The target was hydrogenase isoenzymes formation protein HypC from Planctomycetota.

Target sequence (residues cited without a prefix): MCLAVPGKMIECDGSNAVVDMQGNRVRIVRVLTPDARPGDWVLVHAGFSISTMDETTALETWDYLDGAYGAAELREEISAAREGEL

Starting antibody Fv (heavy chain H: and light chain L:, each numbered sequentially): VH: EVQLVESGGGLVQPGRSLRLSCTASGFTFSDYKMSWVRQAPGKGLEWVAEIISGSSGDHTEYAESVKGRFTISRDDSKSIVYLQMNSLRTEDTALYYCTREGFLADSSTGIELWVMDVWGKGTTVTVSS VL: DIQMTQSPSSVSASVGDRVTITCRASQSILNYFNWYQQKPGKAPKLLIYAASNLQSGVPSRFSGSGSGTDFTLTISSLQPEDFASYFCQQDFQYPITFGGGTKVEME

The two are predicted to dock like this:
């Protein structure tokens, strides 16, 4: 099962952005969410921001992920979401 | 034509401060992300910090080894990037390079990516008793 | 942090030899991967970006391949000016990290 993970956009320029996913600052491609700006929350899958989301939904998603997975399991799910493997 | 010239290096004692400068020319400075990368004598490359201008202020990232001690800043009107280095340690001894991150297109996707495409010659910082 | 493990650390080669250098990332970095050349006393110079794209002005004897975790730089026929150190770099996740380098020397 492939997991998409919320991230808070920190910066963007052109097709590129930096998102924070629970302390991991990662470069992603934002061509699918061209209106996303720093401070916005995005859903990250396969190295792309695929949709925007409001902060409440993003934080609830992280609360769910933290409650459903241990730290090691979550790190594996974040890595898989970044790679697009699943 | 594109040039980056670092200055401000020198010999200092541990616990002291230095401010490095990097003067840029030959490009529209405000459009580019700027970084500092250091190389200890006989060692590899270590990324130190980066800065990009934004509409709501500058955005910065730091290596953990320098966070809280070093501050990167830029003056776009003068085309200069700075590295303020406080509480220097002997392990900060290195040649400090200024580098520009330009956009280069991946030929397979057409997507432009940040890449360190231009480097200065470096300025030497020696931290020794 | 993403570790970049570069091998070999050095290679002795003659003009005309094919030289292959590898770099492995500790986790997937997609194609956020670059190669730099550094000659003694000089700054690094970008050779290859996004794993396989040659920077402007770089001779076609240089090529890069790979994605994910395993990357390769190949020099198809070594020239005298190619004796240098080569560094890989990931720019996918902060902190940005470099490999330990490969020194290509004459012999």
């Amino acid at each position: 099962m492939c997991l998409a993970v919320p991230g808070k956009m920190i910066e963007c320029d052109g097709s590129n952005a930096v998102v924070d996913m629970q302390g991991n600052r990662v470069r992603i491609v934002r061509v699918l969410t061209p209106d996303a700006r720093p401070g916005d929350w995005v859903l990250v899958h396969a190295g792309f921001s695929i949709s925007t989301m409001d902060e409440t939904t993003a934080l609830e998603t992280w609360d769910y992920l933290d409650g459903a997975y241990g730290a090691a399991e979550l790190r594996e799910e974040i890595s898989a979401a970044r790679e697009g493997e699943l | 034509e594109v040039q980056l010239v670092e200055s401000g290096g020198g010999l200092v004692q541990p616990g002291r401060s230095l401010r490095l400068s990097c003067t840029a020319s030959g490009f529209t400075f405000s459009d580019y992300k700027m970084s500092w990368v250091r190389q200890a004598p006989g060692k590899g490359l270590e990324w130190v910090a980066e800065i990009i201008s934004g509409s709501s202020g500058d955005h910065t990232e730091y290596a953990e080894s320098v966070k809280g001690r070093f501050t990167i800043s830029r003056d776009d009107s003068k085309s200069i990037v700075y590295l303020q280095m406080n509480s220097l340690r002997t392990e900060d001894t290195a040649l400090y390079y200024c580098t520009r991150e330009g956009f280069l297109a991946d030929s397979s996707t057409g997507i432009e990516l940040w890449v360190m495409d231009v480097w200065g010659k470096g300025t030497t910082v020696t931290v020794s008793s | 942090d993403i570790q970049m493990t570069q091998s070999p650390s050095s290679v002795s080669a003659s003009v005309g030899d094919r030289v292959t250098i590898t770099c492995r990332a500790s986790q997937s970095i997609l194609n956020y991967f670059n190669w730099y050349q550094q000659k003694p006393g000089k700054a690094p110079k970008l050779l290859i970006y996004a794993a396989s794209n040659l920077q402007s002005g770089v001779p076609s004897r240089f090529s890069g391949s790979g994605s994910g975790t395993d990357f390769t730089l190949t020099i198809s026929s070594l020239q005298p000016e190619d004796f240098a150190s080569y560094f890989c770099q990931q720019d996918f996740q902060y902190p940005i990290t470099f490999g330990g380098g490969t020194k290509v020397e004459m012999e």

Nothing was measured in the laboratory: all structures were predicted, and each effect was judged from a computed assessment of the interface.

H:W114Y, in CDR-H3 of the starting design, greatly reduced predicted binding. The tryptophan had rested against D13, N16, V18 and R27 on the target's strands, whereas the tyrosine variant could not be placed on the target with confidence. A smaller ring ending in a polar hydroxyl may have been a poor cover for V18 and the nonpolar parts of the surrounding side chains.

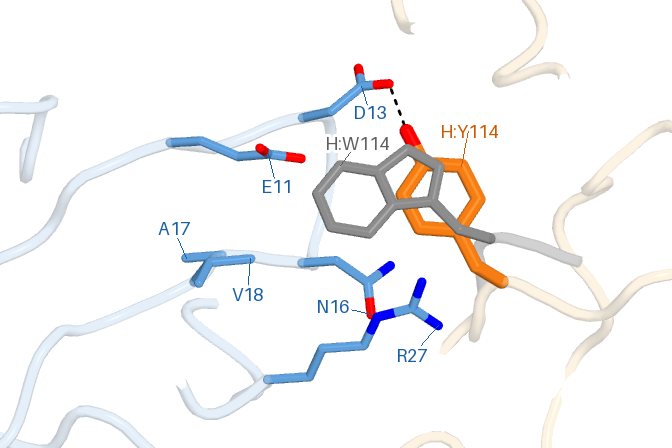
H:W114Y is shown with target residues including D13, N16, V18 and R27, with the old side chain in gray, the new one in orange and the target's residues in blue. Dashes in these pictures mark polar contacts in a single prediction; only those that persist from model to model count as bonds in the text.

With L:D91R, in CDR-L3, predicted affinity was much lower than for the starting design. The aspartate had formed a salt bridge with R27 and had also hydrogen-bonded to it through its backbone. No reliable binding mode emerged for the variant, probably because reversing the charge replaced an attraction with repulsion between two arginines.

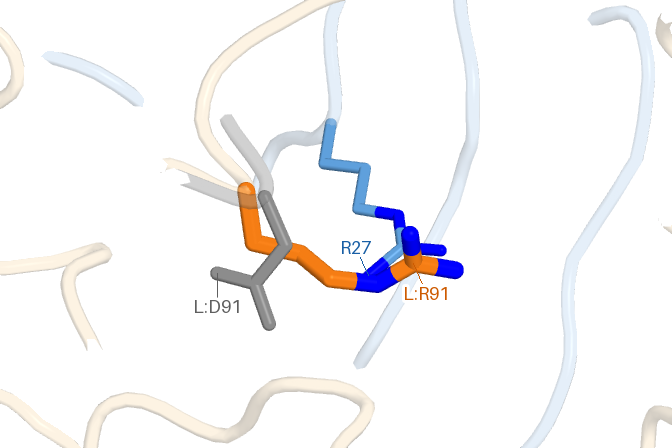
L:D91R is shown beside target R27, with the variant superimposed on the earlier design's pose.

The CDR-H2 variant H:H59N came out far behind the starting design in the prediction. The histidine had lain against E11, and with asparagine the arrangement of the complex became uncertain. The shorter amide may have been unable to reproduce the contact that the imidazole ring made with this glutamate.

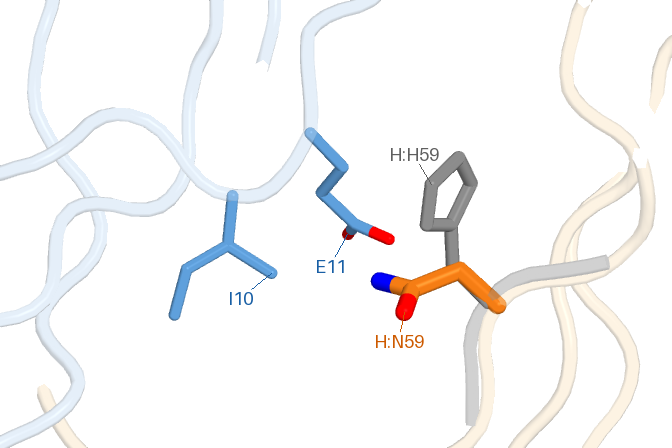
H:H59N is shown with target I10 and E11.

H:W114P was predicted to bind worse than the starting design. It removed the indole that had spanned D13, N16, V18 and R27, and the resulting model was too uncertain to assign new contacts. Proline has little reach and restricts the backbone, so it could have both uncovered this patch and distorted CDR-H3.

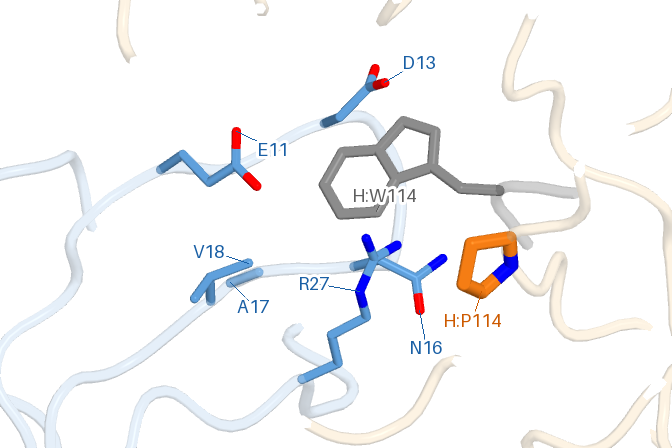
H:W114P is shown with target residues including D13, N16, V18 and R27.

L:F92L, in CDR-L3, improved predicted binding. The phenylalanine had contacted V26 and R82 while its backbone hydrogen-bonded to the backbone of R27. Leucine kept the V26 contact and the hydrogen bond, although it did not pack against R82 in this model, and elsewhere H:I111 gained a contact with F48. A smaller hydrophobic side chain may have fitted better beside V26 and let the neighbouring loops settle against the target. This variant became the running best.

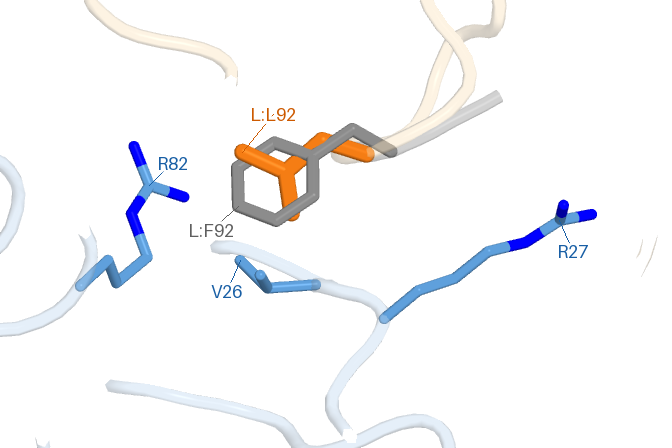
L:F92L is shown with target V26, R27 and R82.

Added to that design, the CDR-L1 change L:L30Q lowered predicted affinity sharply. In the running best, the leucine had leaned on R82 and E83 in a target helix, but the glutamine variant had no dependable placement. The leucine plausibly covered the hydrocarbon stems of these charged residues, a role for which a polar amide is less suited.

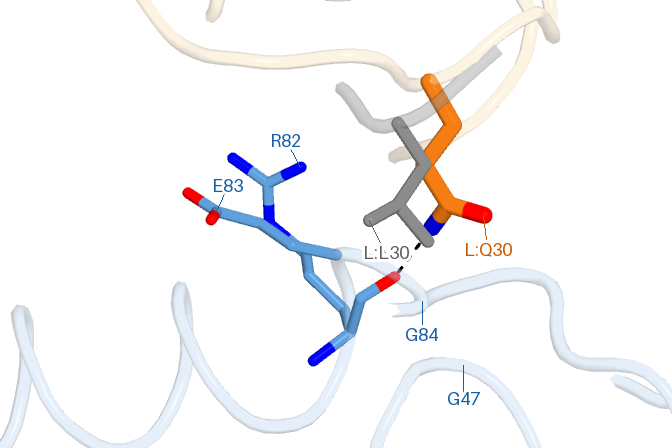
L:L30Q is shown with target G47, R82, E83 and G84.

H:F103K, in CDR-H3, came out ahead of the running best in the prediction. Where phenylalanine had simply rested against D13, lysine formed a salt bridge with it, and H:W114 also gained a hydrogen bond to D13. A flexible, positively charged side chain appeared to complement this aspartate better than an aromatic ring did. The change was carried forward together with L:F92L.

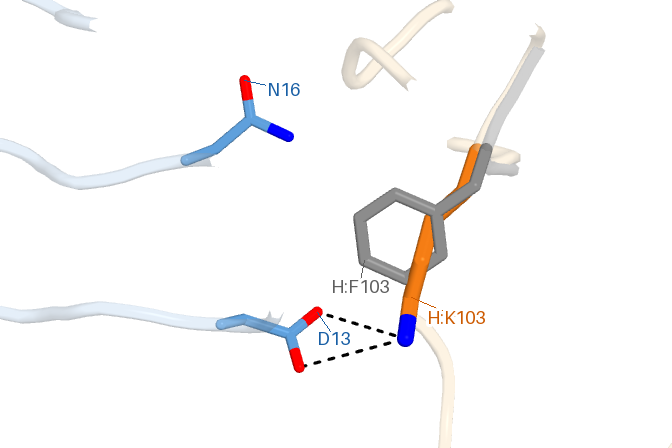
H:F103K is shown with target D13 and N16.

On this background, H:W114L left predicted binding essentially unchanged. The tryptophan had hydrogen-bonded to D13 and packed against D13, N16, A17, V18 and R27. Leucine reached only D13 and N16, and L:Y94 no longer packed against R27. The contacts did not explain why these losses cost so little. Leucine may have preserved enough nonpolar bulk without the hydroxyl of tyrosine or the rigidity of proline, although those two had been tested in the starting design. The running best kept its tryptophan.

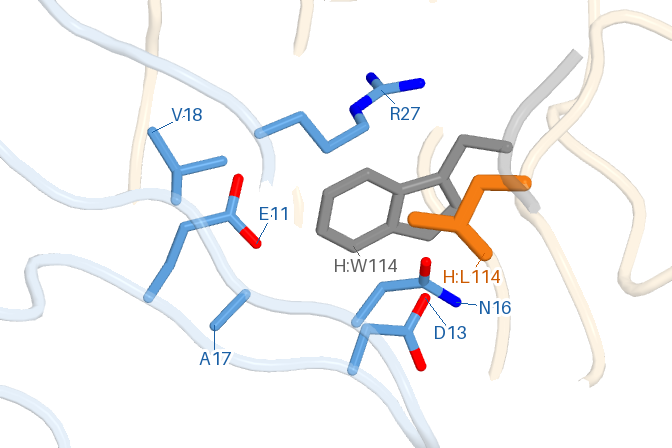
H:W114L is shown with target E11, D13, N16, A17, V18 and R27.

The CDR-H3 variant H:E101R was predicted to bind far worse than the running best. The glutamate had formed a salt bridge with R27, and with arginine in its place the prediction gave no trustworthy complex. As with L:D91R, the likely cause was a positive charge introduced into the acidic cluster that received R27.

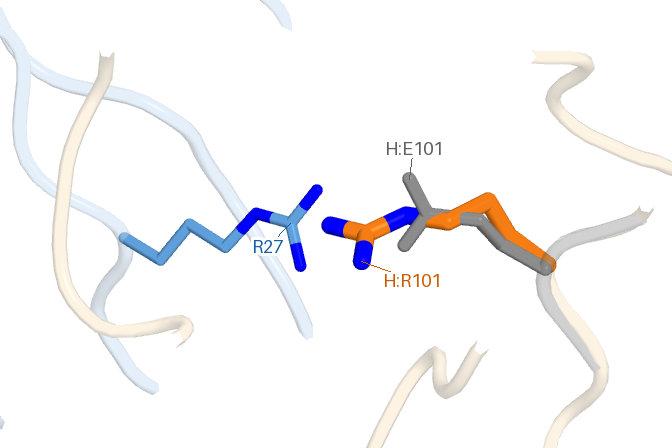
H:E101R is shown beside target R27, with the variant overlaid on the earlier design's pose.

L:L92T strongly reduced predicted binding. In the model of the running best, the leucine touched both V26 and R82 and retained the main-chain hydrogen bond with R27, whereas the threonine variant could not be positioned reliably. Threonine is shorter, partly polar and branched close to the backbone, so it may have failed to fill a space that leucine and phenylalanine could both occupy.

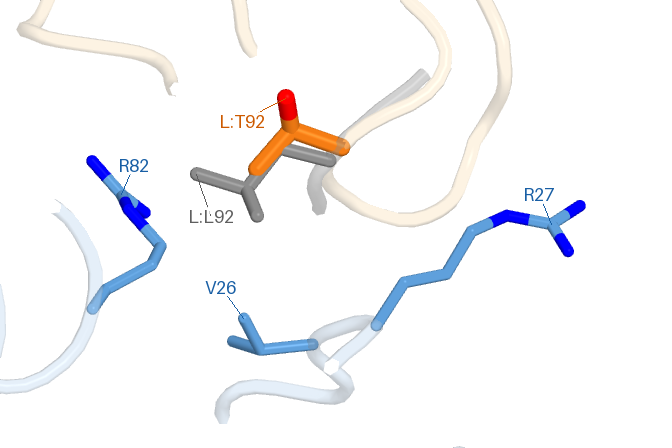
L:L92T is shown with target V26, R27 and R82.

At the same position, L:L92D fell far behind the running best in the prediction. The leucine's packing against V26 and R82 gave way to an uncertain binding mode. Although aspartate could in principle have paired with a nearby arginine, the result suggested that this site depended more on hydrophobic contact with V26 than on charge complementarity.

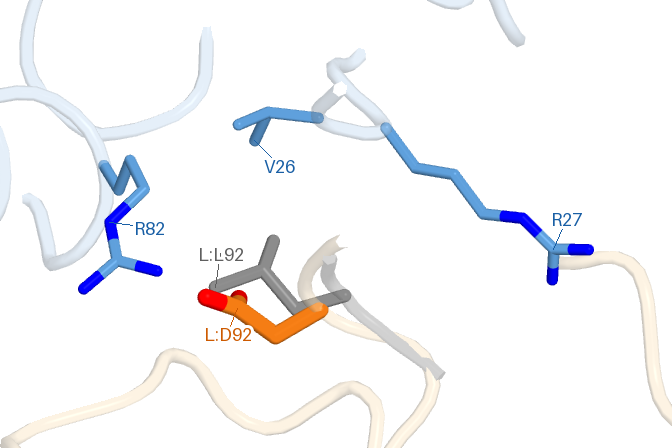
L:L92D is shown with target V26, R27 and R82, with the variant superimposed on the earlier design's pose.

For L:Y32V, in CDR-L1, predicted affinity was much lower. The tyrosine had only grazed R27, I28 and V29 in the running best, yet the valine variant yielded no convincing complex. Such light contacts did not account for the size of the effect. One possibility was that the aromatic ring supported adjacent binder loops in a way that the small valine could not.

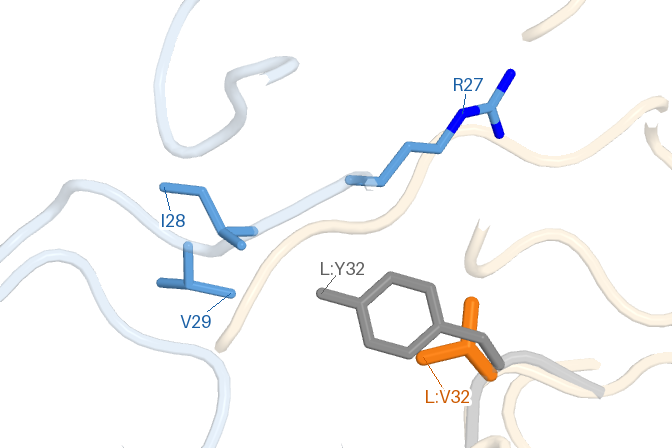
L:Y32V is shown with target R27, I28 and V29, with the variant overlaid on the earlier design's pose.

L:L30F came out about level with the running best in the prediction. Whereas leucine had packed against R82 and E83, phenylalanine made only glancing contact with A46, R82, E83, G84 and L86. Elsewhere, L:Y32 gained hydrogen bonds to the backbones of V29 and G47, while H:I111 lost its contact with F48 and L:D91 lost its salt bridge with R27. These gains and losses may have offset one another, with the position itself remaining hydrophobic. The change was not carried forward.

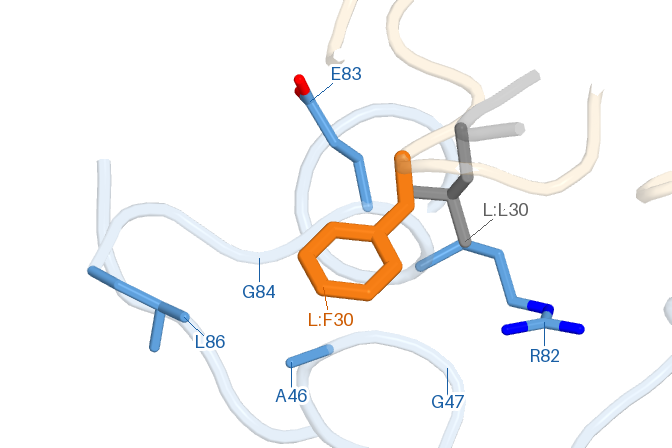
L:L30F is shown with target A46, G47, R82, E83, G84 and L86.

With L:L30D, the Fv was predicted to bind much worse. Aspartate kept the leucine's contact with E83 but not that with R82. L:D91 gained a hydrogen bond from its backbone to R27, but H:W114 lost contact with A17 and L:L92 with V26. A carboxylate beside E83 was probably repulsive and may have shifted the wider interface. Together with the glutamine and phenylalanine variants, this pointed to a preference for a nonpolar side chain here.

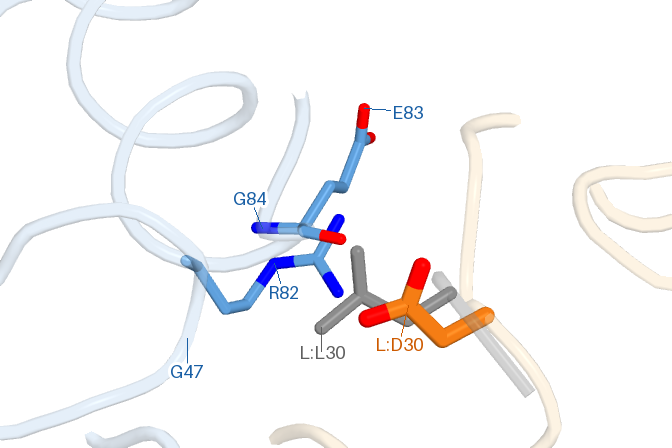
L:L30D is shown with target G47, R82, E83 and G84.

H:I52S, in CDR-H2, gave higher predicted affinity than the running best. The isoleucine had lain against E11 and D13, whereas serine touched only E11. At the same time, H:H59 gained a hydrogen bond to E11 and a contact with V18, and the backbone of H:E112 gained a hydrogen bond to S15. A small polar residue probably suited this acidic surface better than a branched hydrophobic one and left room for its neighbours to approach. The change was retained.

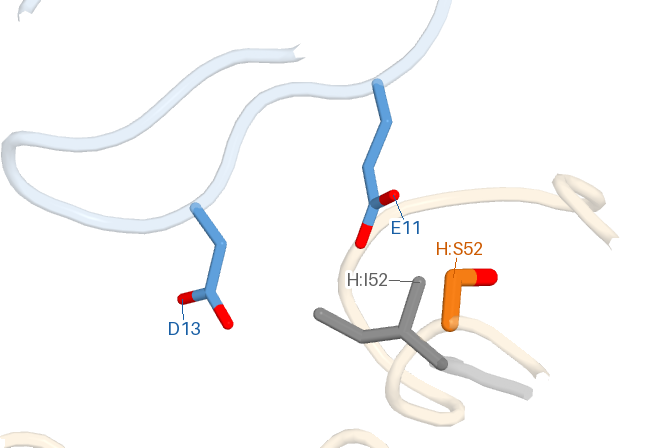
H:I52S is shown with target E11 and D13.

The best design overall combined L:F92L, H:F103K and H:I52S. It was predicted to bind far better than the starting design, and its interface was modelled with confidence.

Its sequence was: VH: EVQLVESGGGLVQPGRSLRLSCTASGFTFSDYKMSWVRQAPGKGLEWVAEISSGSSGDHTEYAESVKGRFTISRDDSKSIVYLQMNSLRTEDTALYYCTREGKLADSSTGIELWVMDVWGKGTTVTVSS VL: DIQMTQSPSSVSASVGDRVTITCRASQSILNYFNWYQQKPGKAPKLLIYAASNLQSGVPSRFSGSGSGTDFTLTISSLQPEDFASYFCQQDLQYPITFGGGTKVEME

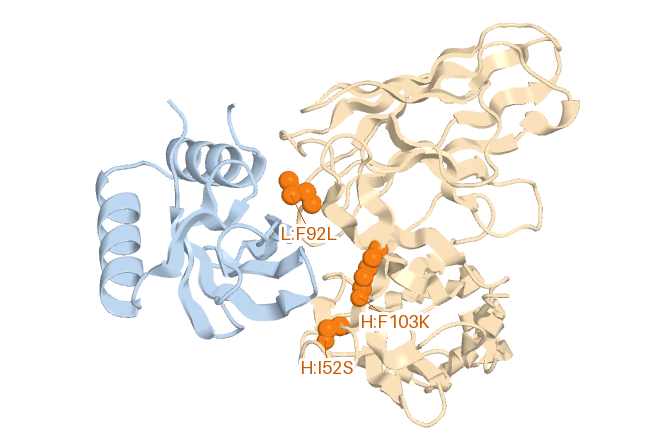
The whole final complex is shown with the target in pale blue, the binder in pale orange and the side chains changed by L:F92L, H:F103K and H:I52S as orange spheres.

Taken together, the predictions favored a binder that surrounded target R27 with acidic side chains. H:E50, H:E101 and L:D91 formed salt bridges with it in the best design, and arginine at either of the latter two positions greatly reduced predicted binding. The neighbouring acidic patch of E11 and D13 was best met by basic or polar partners: lysine at H:103 for D13, a small serine rather than isoleucine at H:52, and histidine rather than asparagine at H:59. H:K33 also paired with E11, but was not varied.

Around these charged contacts, the predictions favored nonpolar packing. Leucine was the best residue tried at L:92, against V26 and R82. Leucine or phenylalanine served at L:30, beside the helix bearing R82 and E83, and tryptophan or leucine served at H:114, over the target's strands. Tyrosine was preferred to valine at L:32 despite its slight direct contact. The modelled interface also included main-chain hydrogen bonds from L:L92 to R27 and from L:Y94 to R25, a salt bridge between H:E61 and R25, and packing of H:I111 against V29 and F48, although no variant isolated their contributions. The changes to avoid, according to the predictions, were added positive charge facing R27, polar or acidic side chains at L:30 and L:92, and tyrosine or proline at H:114.